This page covers a nanobody modelled against an anti-sigma factor antagonist from Bacteroidota; the chain used may be one domain of a longer protein. Proteins of this family bind anti-sigma factors and so help control which genes are transcribed. Structures and outcomes alike are computed, by comparing predicted interfaces, and none is measured.

Target sequence: MALVIKIKEVNNVVLIALNGNLDTNTAPDAETEINNLLDKGTKKIIINLENTKYVSSAGLRIFLATAKKMTAASGAVKLCCANDVVQEILDISGFSSILDVKPTEKEALEDI

Starting binder, the first reference: EVQLVESGGGLVQAGGSLRLSCVASGIVEPAGLTAWYRQPPGNERDWVATINWSKAYLADSVKGRFTVSRDNAKNTLYLQMNSLEPEDTATYYCWDHDEPIWGQGTLVTVSS

The predicted pose of the binder on its target:
């Protein structure tokens, strides 16, 4: 049930790690943190899913909303490091074709 | 207590049609991610179709023959299967991503 959100900045890129389950109970916390970053004018966000065990529909909607907001602000958001479960969710939902998903944090950093 | 109950399976001749239903009881998120999978005899469970929000995604093997839809007021997911082939013989399962939970399955047998 718990979600631990860790945020750090590397070369003007904000990295957000979502550790645990991103579900109906925890999605509001992630949304709040992401919106705070957007309110501060953050232009480059990488969402690191390395320790994300599961993503619900509520979590997927946050990823989509973030991507739309970042595009509208001429910024960018990428996802990275999804495990097999989360990657399948992204694939079967059609989100892997509309979101920028990278296998590693290094690859996400290289072209953001 | 969310339960998924599939129905509509049966024996049908090749070229025929069936409509499968999956009724969800309990609390369900509107427009959440739900899917159909199938397990052919002696094989692993394969993805067939997904619906999220209002967009549908279908596996290449069933595109043009199957459609997926959802009636949120009835908490019911549908799979319309047309131009059925013997290779479509399988137990069809619905899956609700947000719980997550599988239904018990409904058997579809397509005779030549």
């Amino acid at each position: 049930m718990a979600l631990v959100i860790k945020i750090k900045e590397v070369n003007n890129v904000v990295l957000i790690a979502l550790n645990g389950n991103l579900d109906t109970n925890t999605a509001p916390d992630a949304e709040t943190e992401i919106n705070n970053l957007l309110d501060k004018g953050t232009k480059k966000i990488i969402i690191n899913l390395e320790n994300t065990k599961y993503v619900s529909s509520a979590g997927l909607r946050i990823f989509l909303a973030t991507a739309k907001k970042m595009t509208a602000a001429s910024g960018a958001v990428k996802l990275c490091c999804a495990n097999d479960v989360v990657q399948e969710i992204l694939d079967i939902s059609g989100f892997s074709s509309i979101l920028d998903v990278k296998p590693t944090e290094k690859e996400a950093l290289e072209d953001i | 207590e969310v339960q998924l109950v599939e129905s509509g399976g049966g024996l049908v001749q090749a070229g025929g049609s069936l409509r499968l239903s999956c009724v969800a009881s309990g609390i369900v998120e509107p427009a959440g991610l739900t899917a159909w999978y199938r397990q052919p005899p002696g094989n692993e469970r394969d993805w067939v179709a997904t619906i999220n929000w209002s967009k549908a995604y279908l596996a290449d093997s069933v595109k043009g023959r199957f459609t997926v839809s959802r009636d949120n007021a009835k908490n019911t997911l549908y799979l319309q299967m047309n131009s059925l082939e013997p290779e479509d013989t399988a137990t069809y399962y619905c899956w609700d991503h947000d719980e997550p939970i599988w239904g018990q399955g409904t058997l579809v047998t397509v005779s030549s």

Both chains are numbered sequentially from their first residue, so the nanobody numbers do not follow an antibody scheme.

The site lies on two target helices and the loops beside them. One helix contributes Ser57, Leu60, Arg61 and Leu64, the other Glu88, Ile89, Ile92 and Ser93. The loops add Tyr54, Val55, Ser56, Gly94, Phe95 and Ile98. The surface is therefore mostly greasy, with serines and exposed backbone offering hydrogen bonds, and one basic and one acidic residue.

In the starting model, the binder's CDR1 places Leu33 by Ser57 and Ser93. CDR2 covers Ile92, Ser93, Gly94 and Phe95, with Trp53 reaching Leu60 and Arg61. In CDR3, His97 meets Tyr54 and its neighbours, while Asp98 hydrogen-bonds to Ser57. Each mutant below is built on the reference, meaning the best design so far.

## Mutant 1: Trp53His

Carrying the Trp53His swap in CDR2, the binder is predicted to be impaired in binding relative to the reference, which stays as it is. Trp53 lies across the target's Leu60, Arg61 and Phe95, a broad aromatic face on a largely greasy patch. The model finds no settled placement for His53, so its new contacts cannot be read. A likely reason for the loss is that histidine is smaller and more polar, and covers less of this patch.

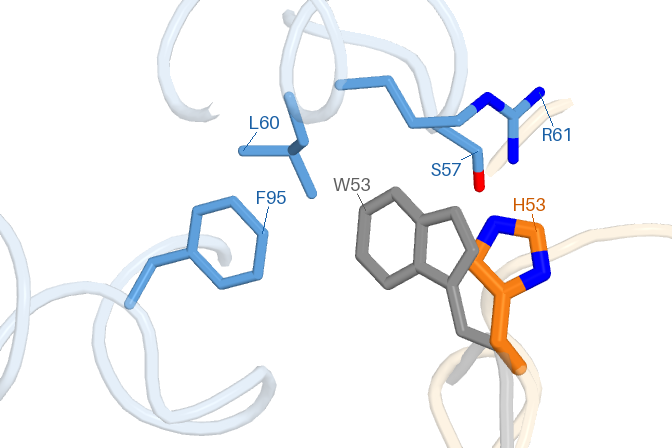
Trp53His laid onto the reference's pose, with the old side chain gray, the new one orange and the target's Ser57, Leu60, Arg61 and Phe95 blue. Dashes in these pictures mark polar contacts in a single prediction; the text counts only contacts that most of the models share.

## Mutant 2: Leu33Met

Against the target, the Leu33Met form is predicted to perform far better than the reference, and it becomes the new reference. Residue 33 sits in CDR1, where its backbone hydrogen-bonds to the target's Ser57 in both versions. The leucine side chain touches only Ser93. The methionine keeps that contact and adds Leu60 and Ile92, one from each helix. Its longer, flexible, nonpolar side chain probably suits the space between them.

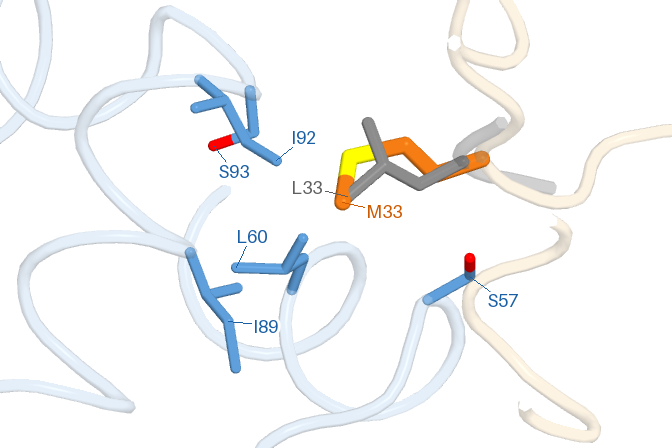
Leu33Met in CDR1, shown with the target's Ser57, Leu60, Ile89, Ile92 and Ser93.

## Mutant 3: Met33Phe

After the Met33Phe swap, the predicted affinity for the target is far lower, so Met33 stays in the reference. Met33 touches the target's Leu60, Ile92 and Ser93 while its backbone bonds to Ser57. With phenylalanine, the model no longer commits to a placement at this position. Phenylalanine is also greasy, so lost hydrophobicity is a poor explanation; its bulkier, rigid ring may simply not fit where methionine does.

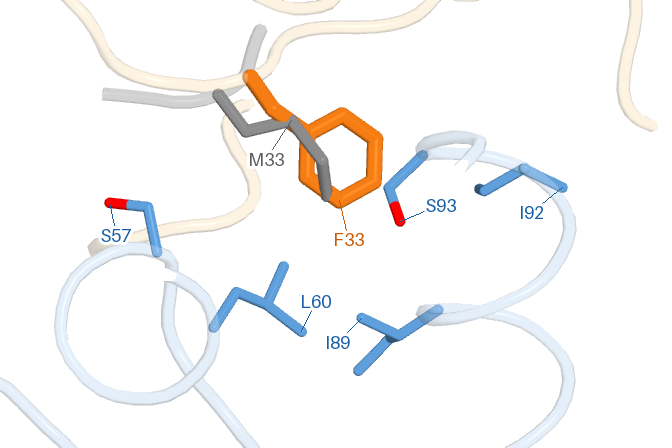
Met33Phe in CDR1, shown with the target's Ser57, Leu60, Ile89, Ile92 and Ser93.

## Mutant 4: His97Tyr and Asp98Asn

Carrying His97Tyr and Asp98Asn together in CDR3, the binder is predicted to be severely impaired relative to the reference, which is kept. His97 contacts the target's Tyr54, Ser56 and Ile89, and hydrogen-bonds to Tyr54 and to the backbone of Val55. Asp98 hydrogen-bonds to Ser57, including its backbone. Neither replacement settles in the model. Asn98 is close in size to aspartate but has no charge, which may matter here; the pair cannot show which swap does the harm.

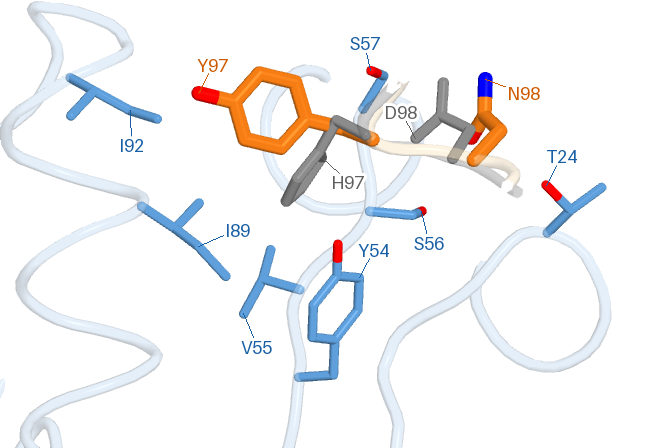
His97Tyr and Asp98Asn laid onto the reference's pose, shown with the target's Thr24, Tyr54, Val55, Ser56, Ser57, Ile89 and Ile92.

## Mutant 5: Ala31Ser and Pro100Asp

Against the target, the form with Ala31Ser in CDR1 and Pro100Asp in CDR3 is predicted to perform far worse than the reference, which does not change. Ala31 contributes a backbone hydrogen bond to the target's Arg61, and Pro100 only grazes Tyr54. Neither new residue has a placement the model trusts. Such light contacts do not explain so large a drop, and the two swaps are not separated.

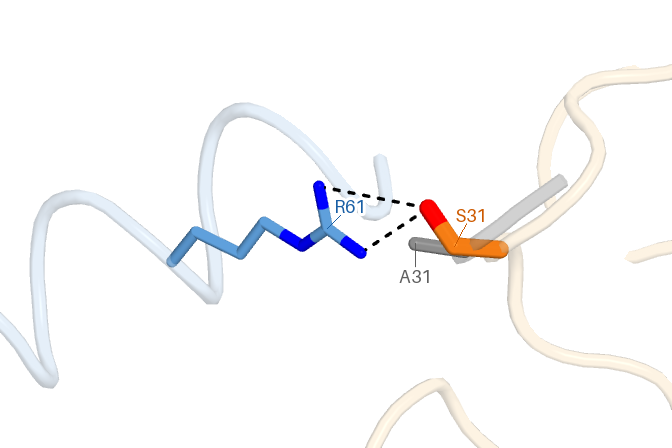
Ala31Ser in CDR1, shown with the target's Arg61.

## Mutant 6: Asp98Ile

After the Asp98Ile swap, the predicted affinity for the target is far lower, and Asp98 remains in the reference. This time the residue changes alone. Asp98 is the CDR3 side chain that hydrogen-bonds to Ser57 and to its backbone at the start of a target helix. Isoleucine is uncharged and cannot form side-chain hydrogen bonds, which probably accounts for much of the loss. The model offers no dependable position for it.

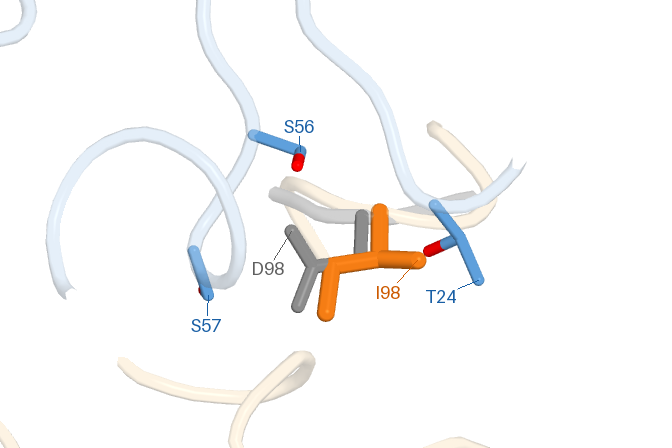
Asp98Ile laid onto the reference's pose, shown with the target's Thr24, Ser56 and Ser57.

## Mutant 7: Ala31Ile

Carrying Ala31Ile in CDR1, the binder is predicted to bind less well than the reference, so Ala31 stays. The backbone hydrogen bond from residue 31 to the target's Arg61 survives the swap. Over in CDR3, the His97 side chain gives up its hydrogen bond to Tyr54 and gains one to Ser57. That exchange looks roughly even, so the contacts leave the decline unexplained.

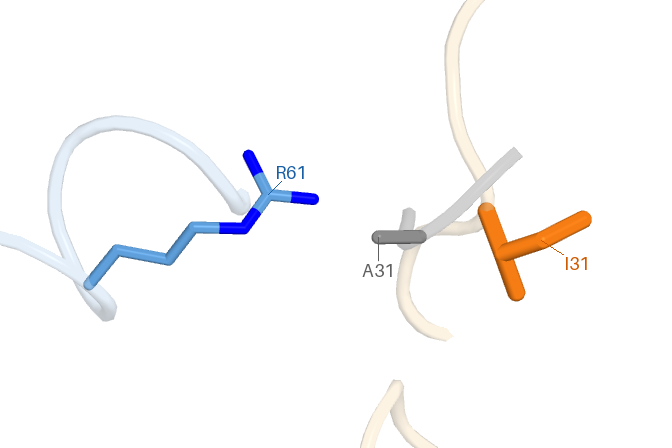
Ala31Ile in CDR1, shown with the target's Arg61.

## Mutant 8: Ala31Lys

Against the target, the Ala31Lys form is predicted to perform about on a par with the reference, which is retained. Lys31 loses the backbone hydrogen bond to the target's Arg61 and only brushes against it, and the binder's Trp53 loses its contact with Leu60. Two positive charges near each other would normally be unfavorable, yet no clear penalty appears. The model does not show what makes up for these losses.

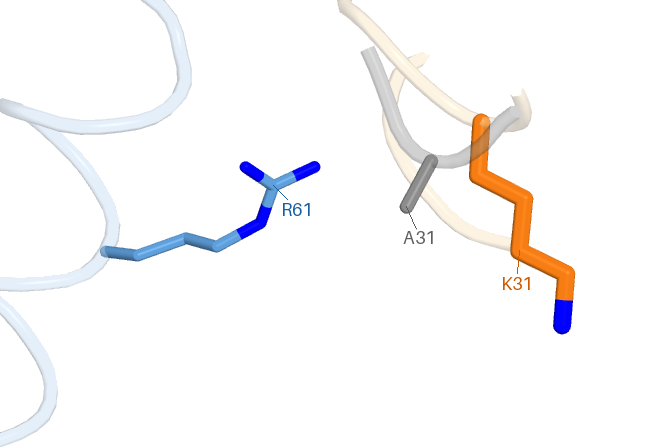
Ala31Lys in CDR1, shown with the target's Arg61.

## Mutant 9: Gly32Leu and His97Leu

After the Gly32Leu and His97Leu swaps, the predicted affinity for the target is lower, and neither is carried forward. Gly32, in CDR1, hardly meets the target's Ser57; Leu32 hydrogen-bonds to it through its backbone and also touches Leu60 and Arg61. In CDR3, Leu97 loses the histidine's side-chain hydrogen bonds but reaches Ser57 and Leu60. Meanwhile Met33 loses its backbone bond to Ser57, and Trp53 shifts from Ser57 and Leu60 to Leu64. One possible reading is that the larger residue 32 crowds its neighbours, but the pair leaves this open.

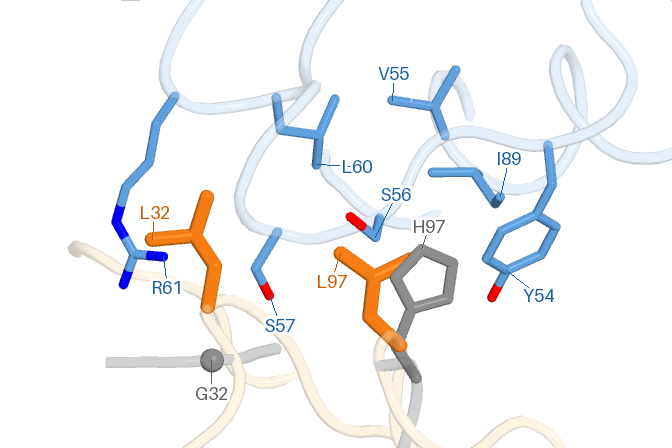
Gly32Leu and His97Leu, shown with the target's Tyr54, Val55, Ser56, Ser57, Leu60, Arg61 and Ile89.

## Mutant 10: Tyr57Lys and Pro100Glu

Carrying Tyr57Lys in CDR2 and Pro100Glu in CDR3, the binder is predicted to be severely impaired relative to the reference, which stands. Tyr57 rests against the target's Ser93 and Gly94, while Pro100 lies at the edge near Tyr54. Both replacements are charged, and the model places neither with confidence. Losing a largely nonpolar side chain at 57 may hurt, but the acidic residue at 100 could be equally to blame.

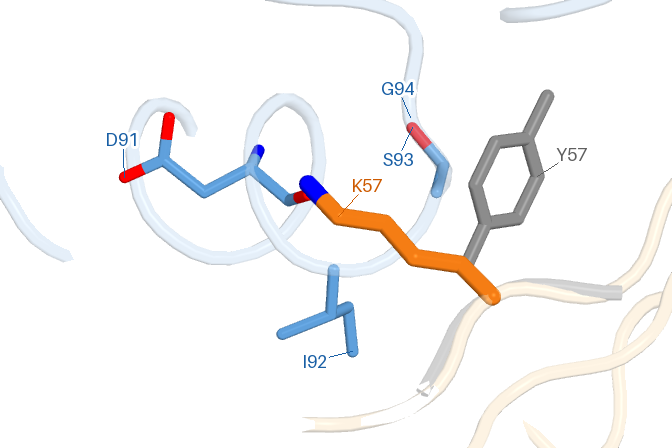
Tyr57Lys laid onto the reference's pose, shown with the target's Asp91, Ile92, Ser93 and Gly94.

## Mutant 11: Tyr57Leu

Against the target, the Tyr57Leu form is predicted to perform better than the reference, and it takes over as the reference, alongside Met33. Leu57 touches the same target residues as the tyrosine, Ser93 and Gly94. The differences lie nearby: Asn52 and Ser54 now contact Phe95, and the Lys55 side chain hydrogen-bonds to the backbone of Gly94. The His97 side chain loses its bond to Tyr54. The smaller leucine perhaps lets the rest of CDR2 sit closer to Phe95.

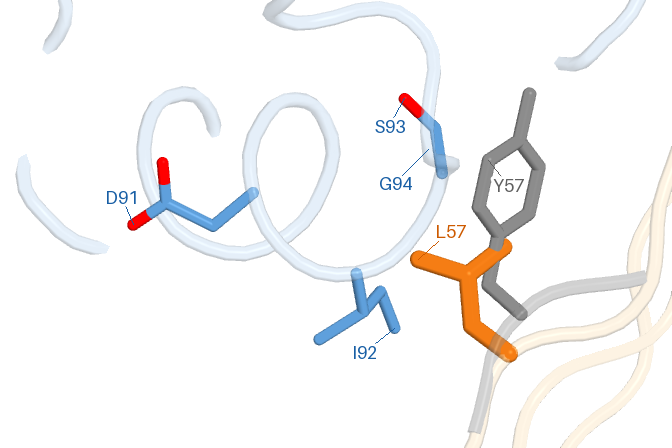
Tyr57Leu in CDR2, shown with the target's Asp91, Ile92, Ser93 and Gly94.

## Mutant 12: His97Leu

After the His97Leu swap on its own, the predicted affinity for the target is about the same, and the reference keeps His97. Leucine gives up the side-chain hydrogen bond to the backbone of Val55. It holds the backbone bond to Tyr54 and the contacts with Tyr54, Ser56 and Ile89, and adds Ser57, while Trp53 gains Leu64. Greasy contact seems to compensate for the lost polar one. The result also casts some suspicion on Gly32Leu in mutant 9, though that pair was built on a reference with Tyr57.

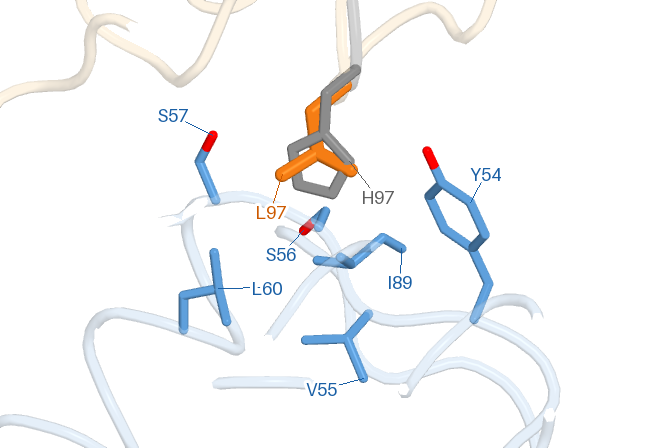
His97Leu in CDR3, shown with the target's Tyr54, Val55, Ser56, Ser57, Leu60 and Ile89.

## Mutant 13: Gly32Ala and Asp98Glu

Carrying Gly32Ala in CDR1 and Asp98Glu in CDR3, the binder is predicted to be severely impaired relative to the reference, which is unchanged. Gly32 barely meets the target's Ser57, whereas Asp98 hydrogen-bonds to it and to its backbone. Neither new side chain finds a reliable position. Glutamate keeps the negative charge but is longer, so charge alone may not be enough at 98. Gly32Ala could still share the blame.

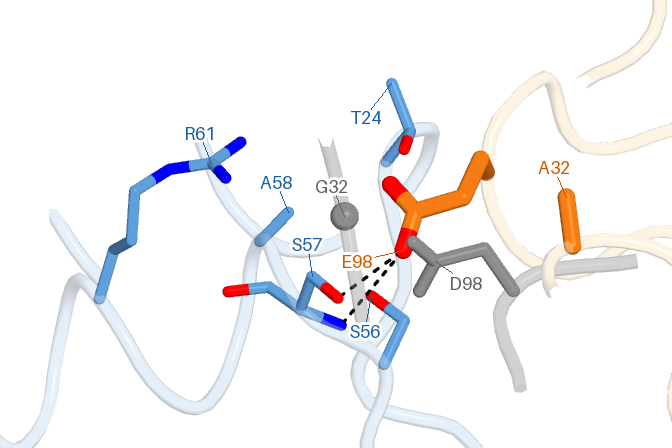
Gly32Ala and Asp98Glu, shown with the target's Thr24, Ser56, Ser57, Ala58 and Arg61.

## Mutant 14: Met33Ile and Asn52Phe

Against the target, the form with Met33Ile in CDR1 and Asn52Phe in CDR2 is predicted to perform far worse than the reference, which holds. Met33 touches Leu60, Ile92 and Ser93; the Asn52 side chain hydrogen-bonds to the backbone of Ser93 and meets Phe95. The model is unsure where either replacement goes. Phenylalanine cannot make the asparagine's side-chain hydrogen bond, a plausible cost, but the share due to isoleucine is unknown.

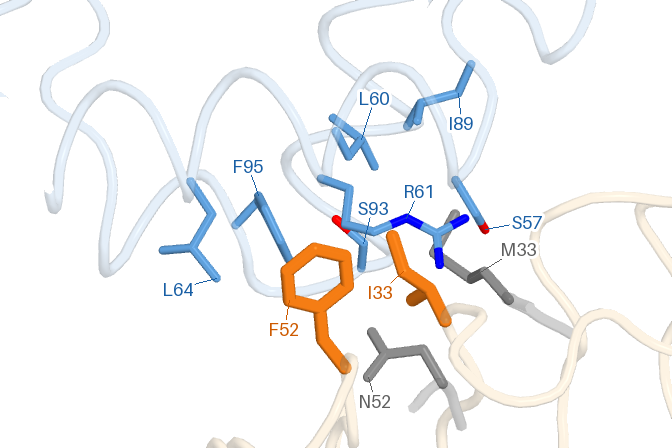
Met33Ile and Asn52Phe, shown with the target's Ser57, Leu60, Arg61, Leu64, Ile89, Ser93 and Phe95.

## Mutant 15: His97Leu and Pro100Asn

After the His97Leu and Pro100Asn swaps, both in CDR3, the predicted affinity for the target is higher, and both enter the reference. Leu97 keeps its backbone bond to Tyr54 and its contacts with Tyr54, Ser56 and Ile89, but loses the histidine's bond to Val55. Asn100 still touches Tyr54, as the proline does, and now hydrogen-bonds to it. Tyr37 also gains contact with Ile92. Since His97Leu alone makes little difference on this same reference, the gain probably needs Asn100, whose polar side chain offers the new bond.

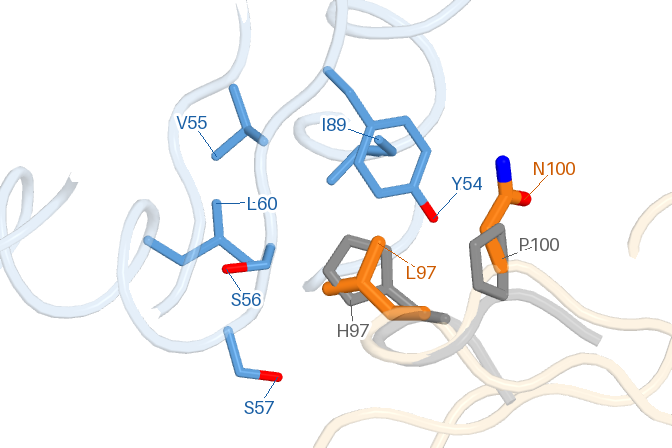
His97Leu and Pro100Asn in CDR3, shown with the target's Tyr54, Val55, Ser56, Ser57, Leu60 and Ile89.

## Mutant 16: Gly32Ala and Ser54Asp

Carrying Gly32Ala in CDR1 and Ser54Asp in CDR2, the binder is predicted to be impaired relative to the reference, which remains in place. Ala32 skims the target's Ser57 and Arg61 just as glycine does. Asp54 loses the serine's contact with Phe95, perhaps because a charged group sits poorly beside an aromatic ring. CDR1 also loosens: Ala31 and Met33 lose their backbone bonds to Arg61 and Ser57, and Met33 leaves Ile92. Leu97 gains Ile92, and the two swaps remain entangled.

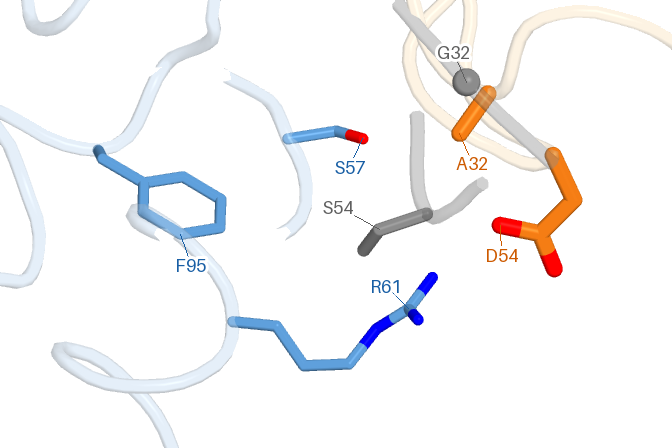
Gly32Ala and Ser54Asp, shown with the target's Ser57, Arg61 and Phe95.

## Mutant 17: Met33Leu and Asn52Thr

Against the target, the form with Met33Leu in CDR1 and Asn52Thr in CDR2 is predicted to perform about as well as the reference, which keeps Met33 and Asn52. Leu33 holds the backbone bond to Ser57 and the contact with Ser93 but loses Leu60 and Ile92. Thr52 loses the hydrogen bond to Ser93 and only skims Ser93 and Phe95. Tyr37 and Ser54 lose contacts too. The contacts suggest a weaker interface than the outcome does, so methionine's advantage at 33 may depend on the rest of the binder.

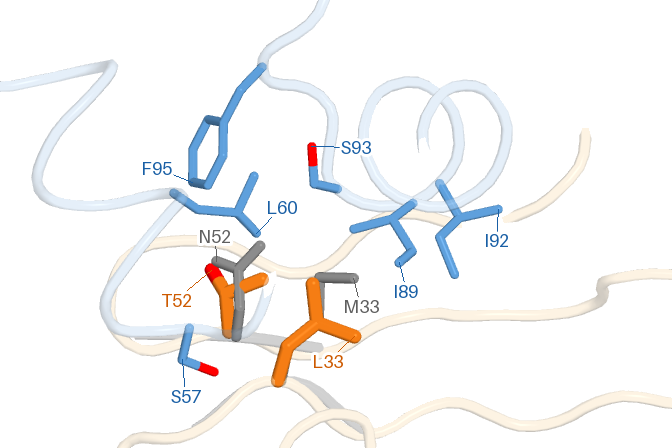
Met33Leu and Asn52Thr, shown with the target's Ser57, Leu60, Ile89, Ile92, Ser93 and Phe95.

## Mutant 18: Ala31Val and Ser54Gly

After the Ala31Val and Ser54Gly swaps, the predicted affinity for the target is far lower, and the reference is kept. Val31 loses the backbone bond to the target's Arg61, and Gly54, having no side chain, no longer holds on to Phe95. Met33 loses its backbone bond to Ser57 and its contact with Leu60, and Asn52 leaves Phe95. The damage spreads across CDR1 and CDR2, with no way to assign it to one swap.

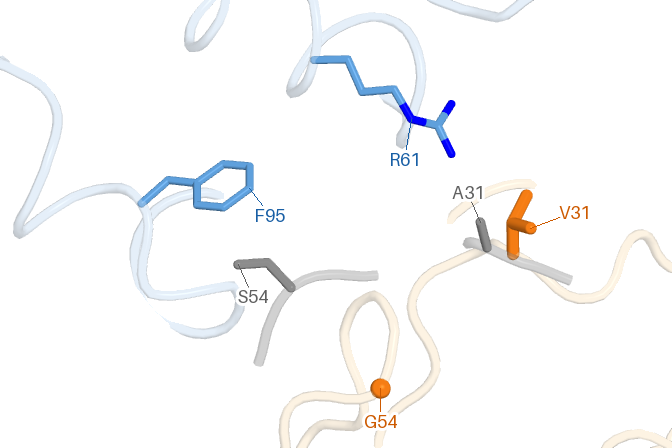
Ala31Val and Ser54Gly, shown with the target's Arg61 and Phe95.

## Mutant 19: Gly32Ser and Leu57Thr

Carrying Gly32Ser in CDR1 and Leu57Thr in CDR2, the binder is predicted to be impaired relative to the reference, which stays. Ser32 grazes the target's Ser57 and Arg61 much as glycine does. Thr57 only skims Ile92, Ser93 and Gly94, where leucine makes firmer contact with Ser93 and Gly94; its smaller, more polar side chain may cover them less well. Ala31 and Met33 also lose their backbone bonds, and Thr50 loses Ile92. Gly32Ser may contribute.

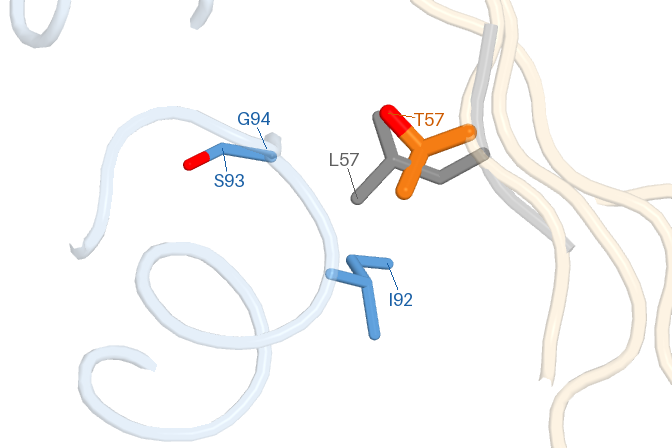
Leu57Thr in CDR2, shown with the target's Ile92, Ser93 and Gly94.

## What this target wants from a binder

The best design is the reference set by mutant 15. It carries Leu33Met, Tyr57Leu, His97Leu and Pro100Asn, and is predicted to bind far better than the starting binder.

Best binder sequence: EVQLVESGGGLVQAGGSLRLSCVASGIVEPAGMTAWYRQPPGNERDWVATINWSKALLADSVKGRFTVSRDNAKNTLYLQMNSLEPEDTATYYCWDLDENIWGQGTLVTVSS

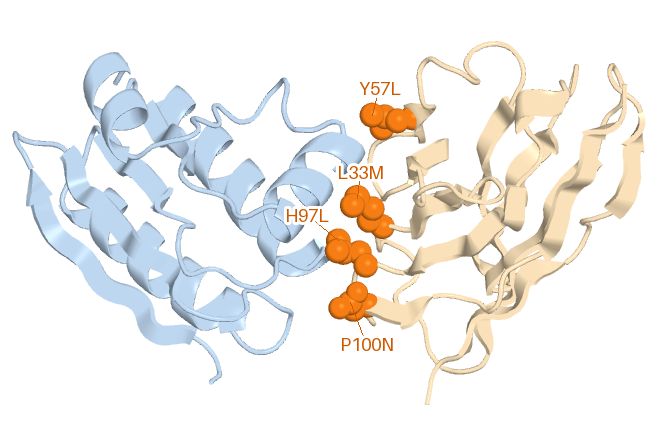
The whole modelled complex, with the target pale blue, the binder pale orange and the side chains that differ from the start shown as orange spheres.

The predictions favor a binder that covers the greasy surface of both helices while meeting the serines and exposed backbone with well-placed polar groups. At 53, they favor a broad aromatic residue: tryptophan spans Ser57, Leu60, Arg61, Leu64 and Phe95, and histidine does worse. At 33, a flexible nonpolar side chain looks best. Methionine helps greatly at first, phenylalanine is very poor, and leucine comes out level later, when paired with Asn52Thr.

At 98, aspartate is the residue to keep. Isoleucine alone is very damaging, and asparagine and glutamate both appear in pairs that fail badly. At 57, leucine is favored over tyrosine, while lysine and threonine appear only in pairs that lose. Position 97 is more tolerant, taking histidine or leucine about equally well. At 100, asparagine by Tyr54 appears useful, whereas the acidic residues occur only in badly failing pairs.

Some positions call for restraint. Every pair that replaces Gly32 does worse, though it is never tested alone. At 31, alanine remains a sound choice: lysine is tolerated, isoleucine is worse, and serine and valine occur only in poor pairs. Ser54 and Asn52 support the contact with Phe95. Changes to Ser54 appear only in losing pairs, while Asn52 seems to accept threonine alongside Leu33, but not phenylalanine alongside Ile33.